# Side-chain swaps in a minibinder against a DUF4365 domain-containing protein

The starting design is an 81-residue, largely helical minibinder that lays a short strand alongside a strand of its target, a DUF4365 domain-containing protein.

Target sequence: MSTTSATQTLSSTQKGVIGENLLVNAVMKASKGQLSPFKPVADDDGIDVLFFNKETGTSVAIQLKCRTNTDGGGNTTQFDIRKATYNEERQAFVVAALLNENMHGFDCLWFIPMKEVKRIGNKKTDKYVLTPSKIEGSADKYREFRCENHDELAKRIIGECK

Starting design: SPKDILKKGLVPKNDDENDMIALARALVKKFETKEEAEEFMEARKKTFEKMVKEGKLSEKALKLVEKLFEKYKEVVREKLQ

Predicted complex (target, then binder):
Amino acid sequence: MSTTSATQTLSSTQKGVIGENLLVNAVMKASKGQLSPFKPVADDDGIDVLFFNKETGTSVAIQLKCRTNTDGGGNTTQFDIRKATYNEERQAFVVAALLNENMHGFDCLWFIPMKEVKRIGNKKTDKYVLTPSKIEGSADKYREFRCENHDELAKRIIGECK
Amino acid sequence: SPKDILKKGLVPKNDDENDMIALARALVKKFETKEEAEEFMEARKKTFEKMVKEGKLSEKALKLVEKLFEKYKEVVREKLQ
């Protein structure tokens, strides 16, 4: 058996997969199984997860933006929403998540209706840029979308299941 | 709408049959006849067959999708004539 090993830094793609799996697990657990997760196979609309509500028979589509929280990142973070995947007419939501350094959970969570991204984001040529504060209780324009924890996130997703 | 989402194809993220049945029931409600529901399913099968041919669908994902289709067929038989 080979004992050769190397320490590898996880790629952004690997971090995205970890974040998606953590989100799915956290939401299933917090909703006590009410929300059932599905993965769309088409990737041209930017939707990463669909949560189907077994009680209402409706669903909520999620675009996940995940970044790692690092000590050198300062008091704010940044999430980019590409205009190519942006459609304010679609009933979809952005979950912006700051993955903690050890990747066991999230330090910060925002649940943002897609239609709000244009209003609160900084408009660039090909994207909207969100720059929320990491500081709990901050009075920035993202405050109303910030979730205290996974329970609050699941509750907001359920509240959008009409 | 559920129809729009299924046109793009959905893969369950777990193998819980109750999750698949619940989705299937919501989808079948959109159809008035067995023939409509079966036509929708056949269109989705062609989409997944194309993805398998293109190497875009893992074996594990394919098994979950096949299970979802079996549950969908069961619900069609129960709810439509």

Binder G9, V11 and K13 form backbone hydrogen bonds with target V41, K39 and P37, respectively. Binder L10, P12 and L23 gather around target F38, while the binder's second helix covers target F52 and K54. All structures and changes in binding described here are computed, and none is confirmed by measurement. Each variant is compared with the reference, the best design up to that point.

(1) When L10->Y is introduced into the starting design, predicted binding weakens. L10, in the binder strand, rests against target F38 and P40. The variant cannot be placed reliably on the target, so no contacts explain the loss.

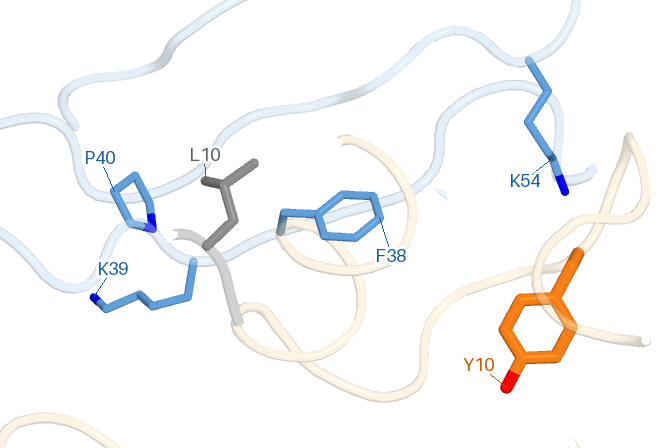
L10->Y overlaid on the earlier pose, with the old side chain gray, the new one orange, and target F38, K39, P40 and K54 blue. These views use one predicted model apiece and draw its polar contacts as dashes; the text follows the consensus of the predictions, so the two can differ.

(2) The prediction for V11->I is a loss of binding. Binder V11 pairs with target K39 through its backbone, which isoleucine could also do. The variant has no dependable pose, leaving the cost of the extra carbon unexplained.

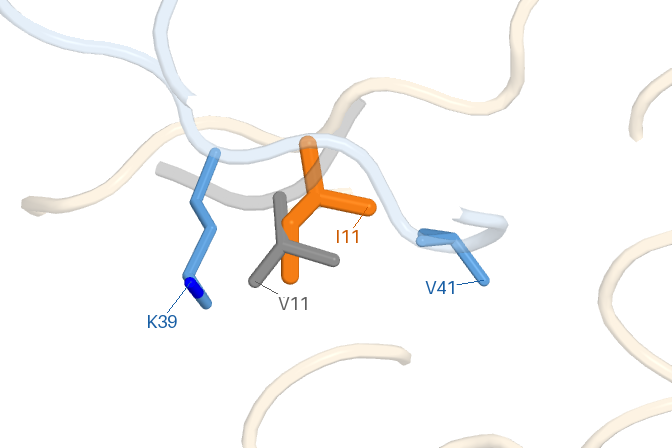
V11->I beside target K39 and V41.

(3) Relative to the reference, D19->Q lowers predicted affinity. D19, in the binder's second helix, hydrogen-bonds to target S36 and forms a salt bridge with target K54. Glutamine is longer and neutral, so it may disrupt both links, although its placement is uncertain.

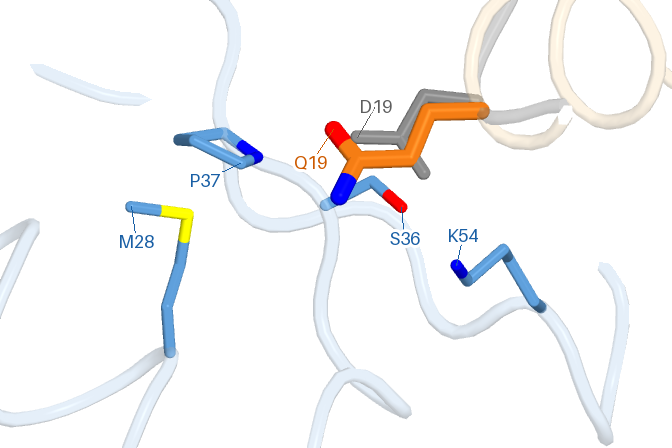
D19->Q overlaid on the earlier pose, near target S36, P37 and K54.

(4) The binder bearing L23->F is predicted to engage the target far more tightly than the reference does. This second-helix position touches target F38 and F52 before and after, but a phenyl ring probably fills the space beside those aromatics better. Binder I5, L10 and V11 gain contacts with target F38, K39 and V41, respectively. Binder K8 leaves target A42, and binder K13 loses its salt bridge to target E20. This variant becomes the reference.

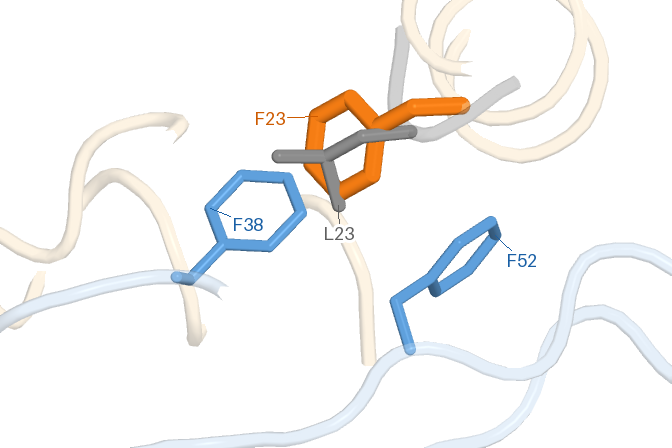
L23->F beside target F38 and F52.

(5) Introducing F40->L greatly weakens predicted binding. Neither residue, in the binder's third helix, keeps steady contact with the target. Even so, binder I5 and L10 lose their contacts with target F38 and K39, while binder K13 regains target E20. The ring may support the binding face from within the fold.

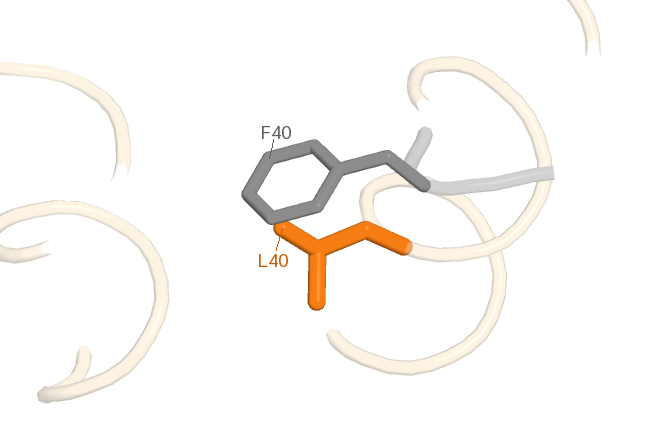
F40->L, with no target residue close enough to draw.

(6) The computed result for F23->M is a large loss of binding. Methionine still reaches target F38 and F52, but the three contacts that arrived with binder F23 disappear, and the salt bridge to target E20 returns. Both leucine and methionine trail phenylalanine, suggesting that this patch prefers a broad, rigid ring.

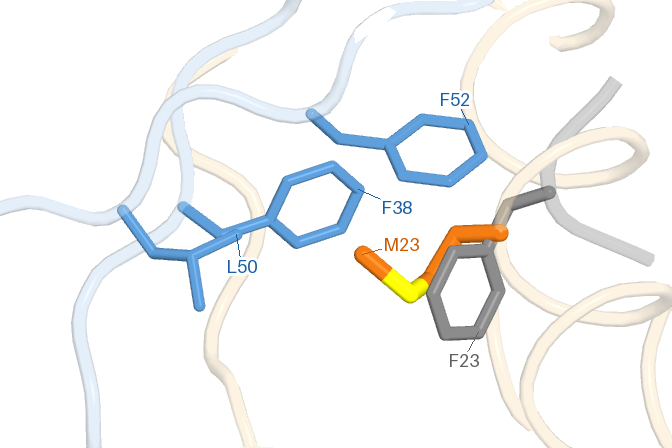
F23->M beside target F38, L50 and F52.

(7) Against the reference, P12->A sharply lowers predicted affinity. Both residues touch target F38 from the binder strand. Binder I5, L10 and M51 lose contacts with target F38, K39 and V41, respectively, although binder K13 gains target E20 and binder A26 gains target G57. Proline's constrained backbone plausibly holds the strand in a shape that suits the target.

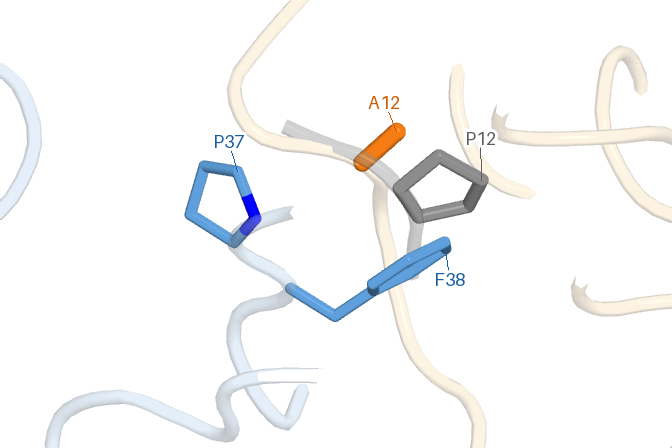
P12->A beside target P37 and F38.

(8) The binder bearing D19->Y is expected to hold the target far less tightly than the reference does. No reliable pose emerges. Like glutamine, tyrosine replaces a short acid with a larger neutral group, consistent with target S36 and K54 favoring aspartate.

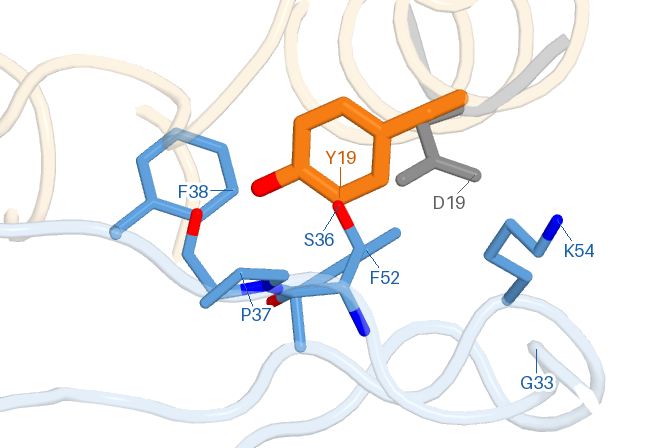
D19->Y overlaid on the earlier pose, near target S36, F38, F52 and K54.

(9) When L10->Y is introduced into the reference carrying F23, modelled binding is much weaker. Binder L10 now lies against target F38, K39, P40 and L50. The larger ring may be hard to accommodate in this setting, but the variant's pose is too uncertain to tell.

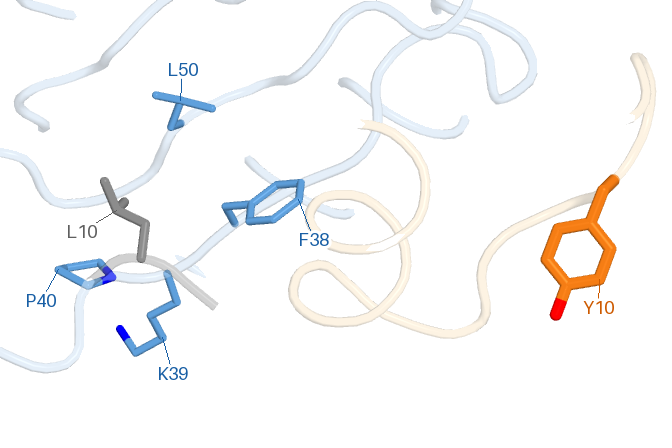
L10->Y overlaid on the earlier pose, near target F38, K39, P40 and L50.

(10) The prediction for V11->D is a large loss of binding. Binder V11 now touches target V41 as well as pairing with target K39, whereas the variant has no trustworthy placement. Aspartate's charge and poor fit to strand geometry are plausible causes.

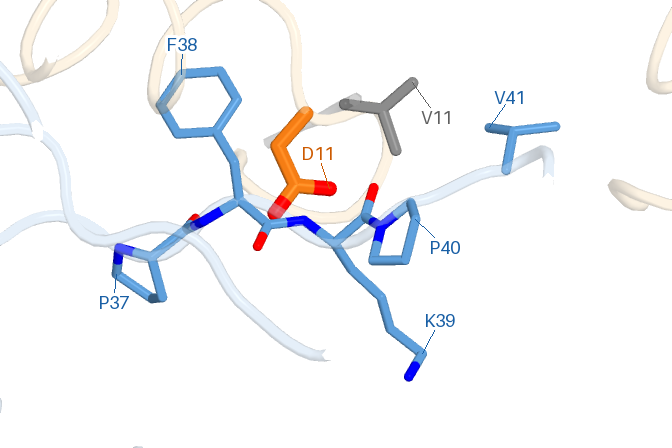
V11->D overlaid on the earlier pose, along target P37 through V41.

(11) With the reference as the baseline, M51->V keeps predicted affinity about level. Either side chain reaches target V41 from the binder's third helix, so a smaller nonpolar group seems sufficient. Binder K13 gains a hydrogen bond to target N21 without evident benefit, and the swap is not retained.

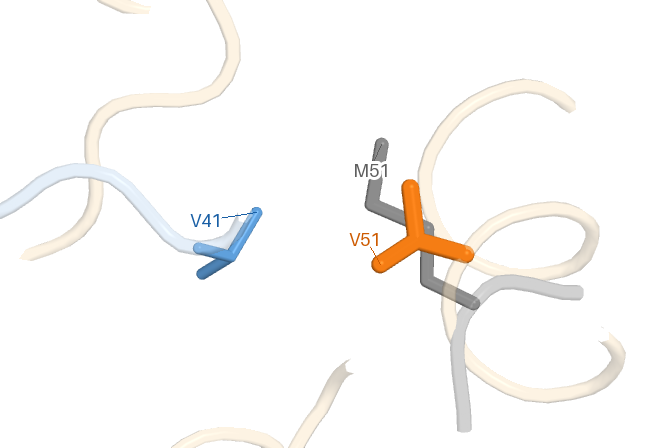
M51->V beside target V41.

(12) The binder bearing A22->I is predicted to engage the target far less tightly. Both residues touch target K54 from the second helix, so the contacts do not explain the drop. A bulky, branched side chain may crowd this spot.

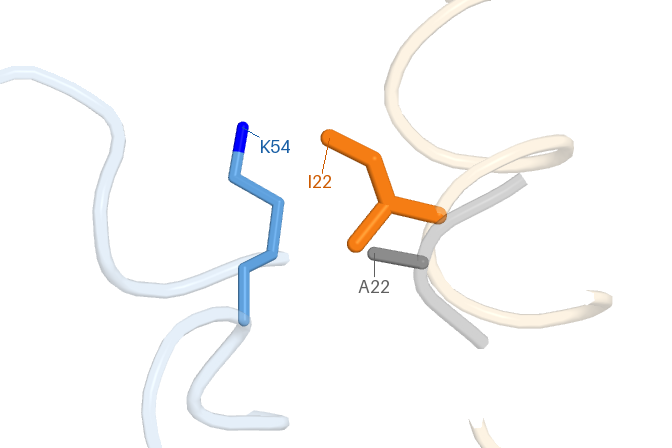
A22->I beside target K54.

(13) Introducing K13->Y improves predicted binding. In the loop after the binder strand, tyrosine keeps the backbone bond to target P37 and the contacts with target V24, P37 and K39, and adds a hydrogen bond to target N21. A ring with a polar tip appears to suit this mixed surface. This variant, carrying F23 and Y13, becomes the reference.

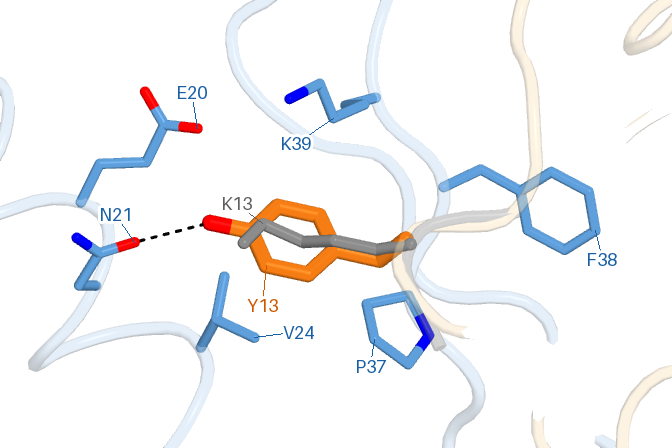
K13->Y among target E20, N21, V24, P37 and K39.

(14) The computed result for K30->E is essentially no change in binding. Neither side chain at this second-helix position makes lasting contact with the target, which probably explains why charge reversal is tolerated. The reference keeps K30.

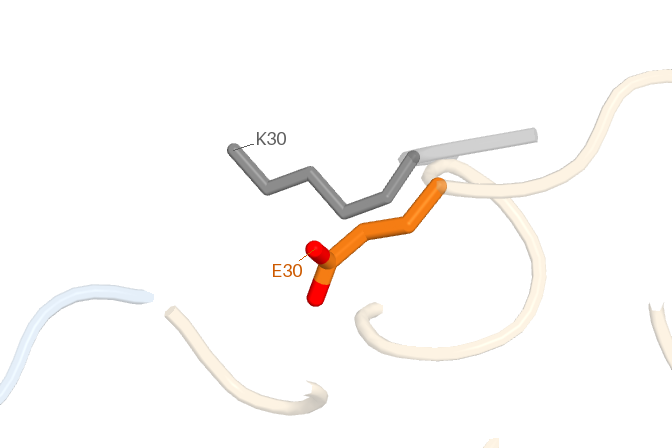
K30->E, with no target residue close enough to draw.

(15) Relative to the reference, V11->Q lowers predicted affinity. The backbone bond survives, but the side chain trades target V41 for target K39, and binder Y13 gains a hydrogen bond to target E20. With isoleucine and aspartate also trailing, the site seems to favor valine's combination of compact size and nonpolar character.

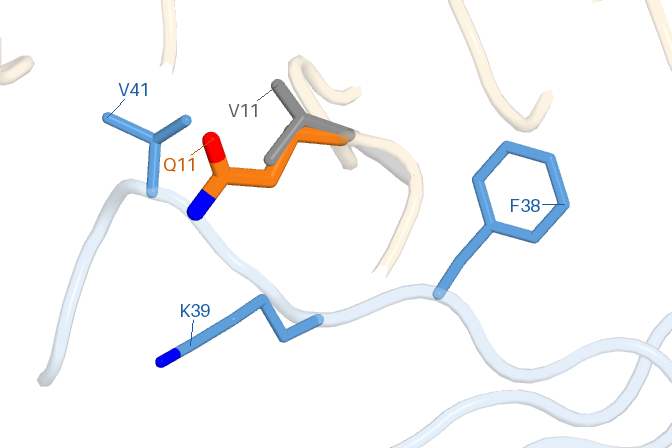
V11->Q beside target F38, K39 and V41.

(16) The binder bearing K8->H is expected to bind about as tightly as the reference. K8, in the binder's first helix, sits near the like charge of target R90, which histidine only grazes. Any repulsion there appears minor, and K8 stays.

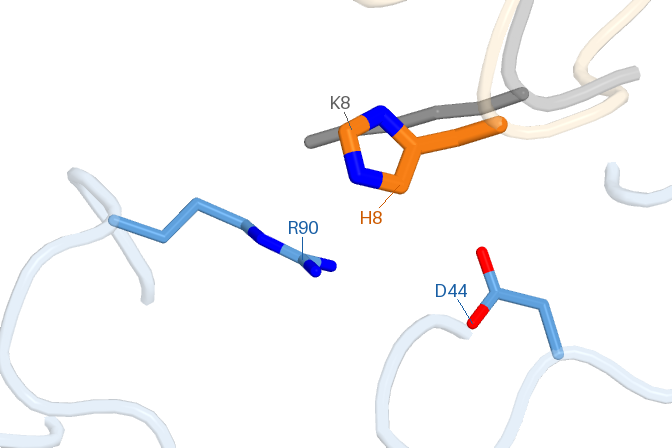
K8->H near target D44 and R90.

(17) When L10->Y is introduced into the reference carrying F23 and Y13, predicted binding improves. Tyrosine keeps leucine's contacts with target F38, K39, P40 and L50, reaches target I47 and D44, and hydrogen-bonds to the latter. Binder Y13 switches its hydrogen bond from target N21 to E20 and gains contacts with target F38 and V49. Only Y13 distinguishes this sequence from variant 9, so it may stabilize a pose that accommodates Y10. The swap is retained.

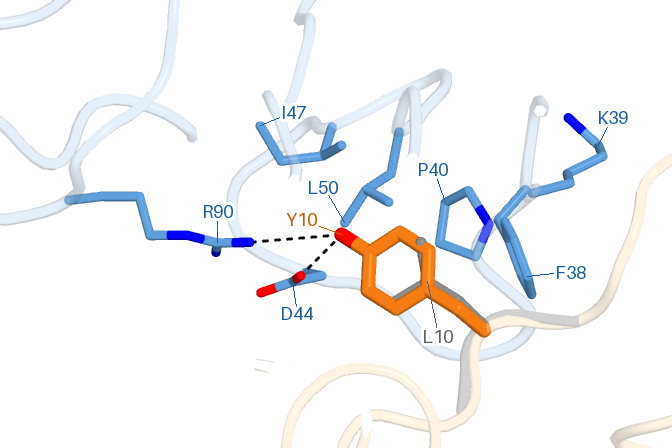
L10->Y among target F38, K39, P40, D44, I47 and L50.

The best design overall carries L10->Y + K13->Y + L23->F, and is predicted to bind far better than the starting design, with a confidently modelled interface.

Final design: SPKDILKKGYVPYNDDENDMIAFARALVKKFETKEEAEEFMEARKKTFEKMVKEGKLSEKALKLVEKLFEKYKEVVREKLQ

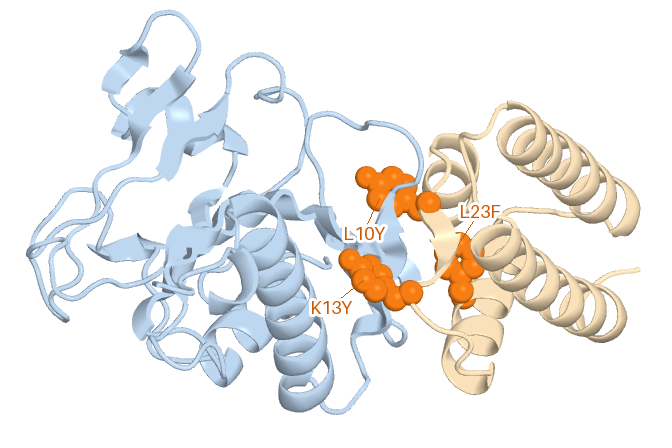
The final complex, with the target pale blue, the binder pale orange, and the side chains that differ from the start as orange spheres.

The predictions favor a binder that pairs its backbone with target P37, K39 and V41 and covers target F38 and F52, with phenylalanine preferred over leucine or methionine at binder position 23. They favor tyrosine at binder positions 13 and 10, each combining packing with a hydrogen bond, but Y10 helps only in the variant that also has Y13.

Around these aromatics, the predictions favor keeping the binder's compact V11, rigid P12, acidic D19, small A22 and, away from the interface, F40. Choices to avoid are longer or polar side chains at binder position 11, alanine at 12, larger neutral residues at 19, bulk at 22 and leucine at 40. Binder positions 8, 30 and 51 tolerate the one swap tried at each, with no predicted gain.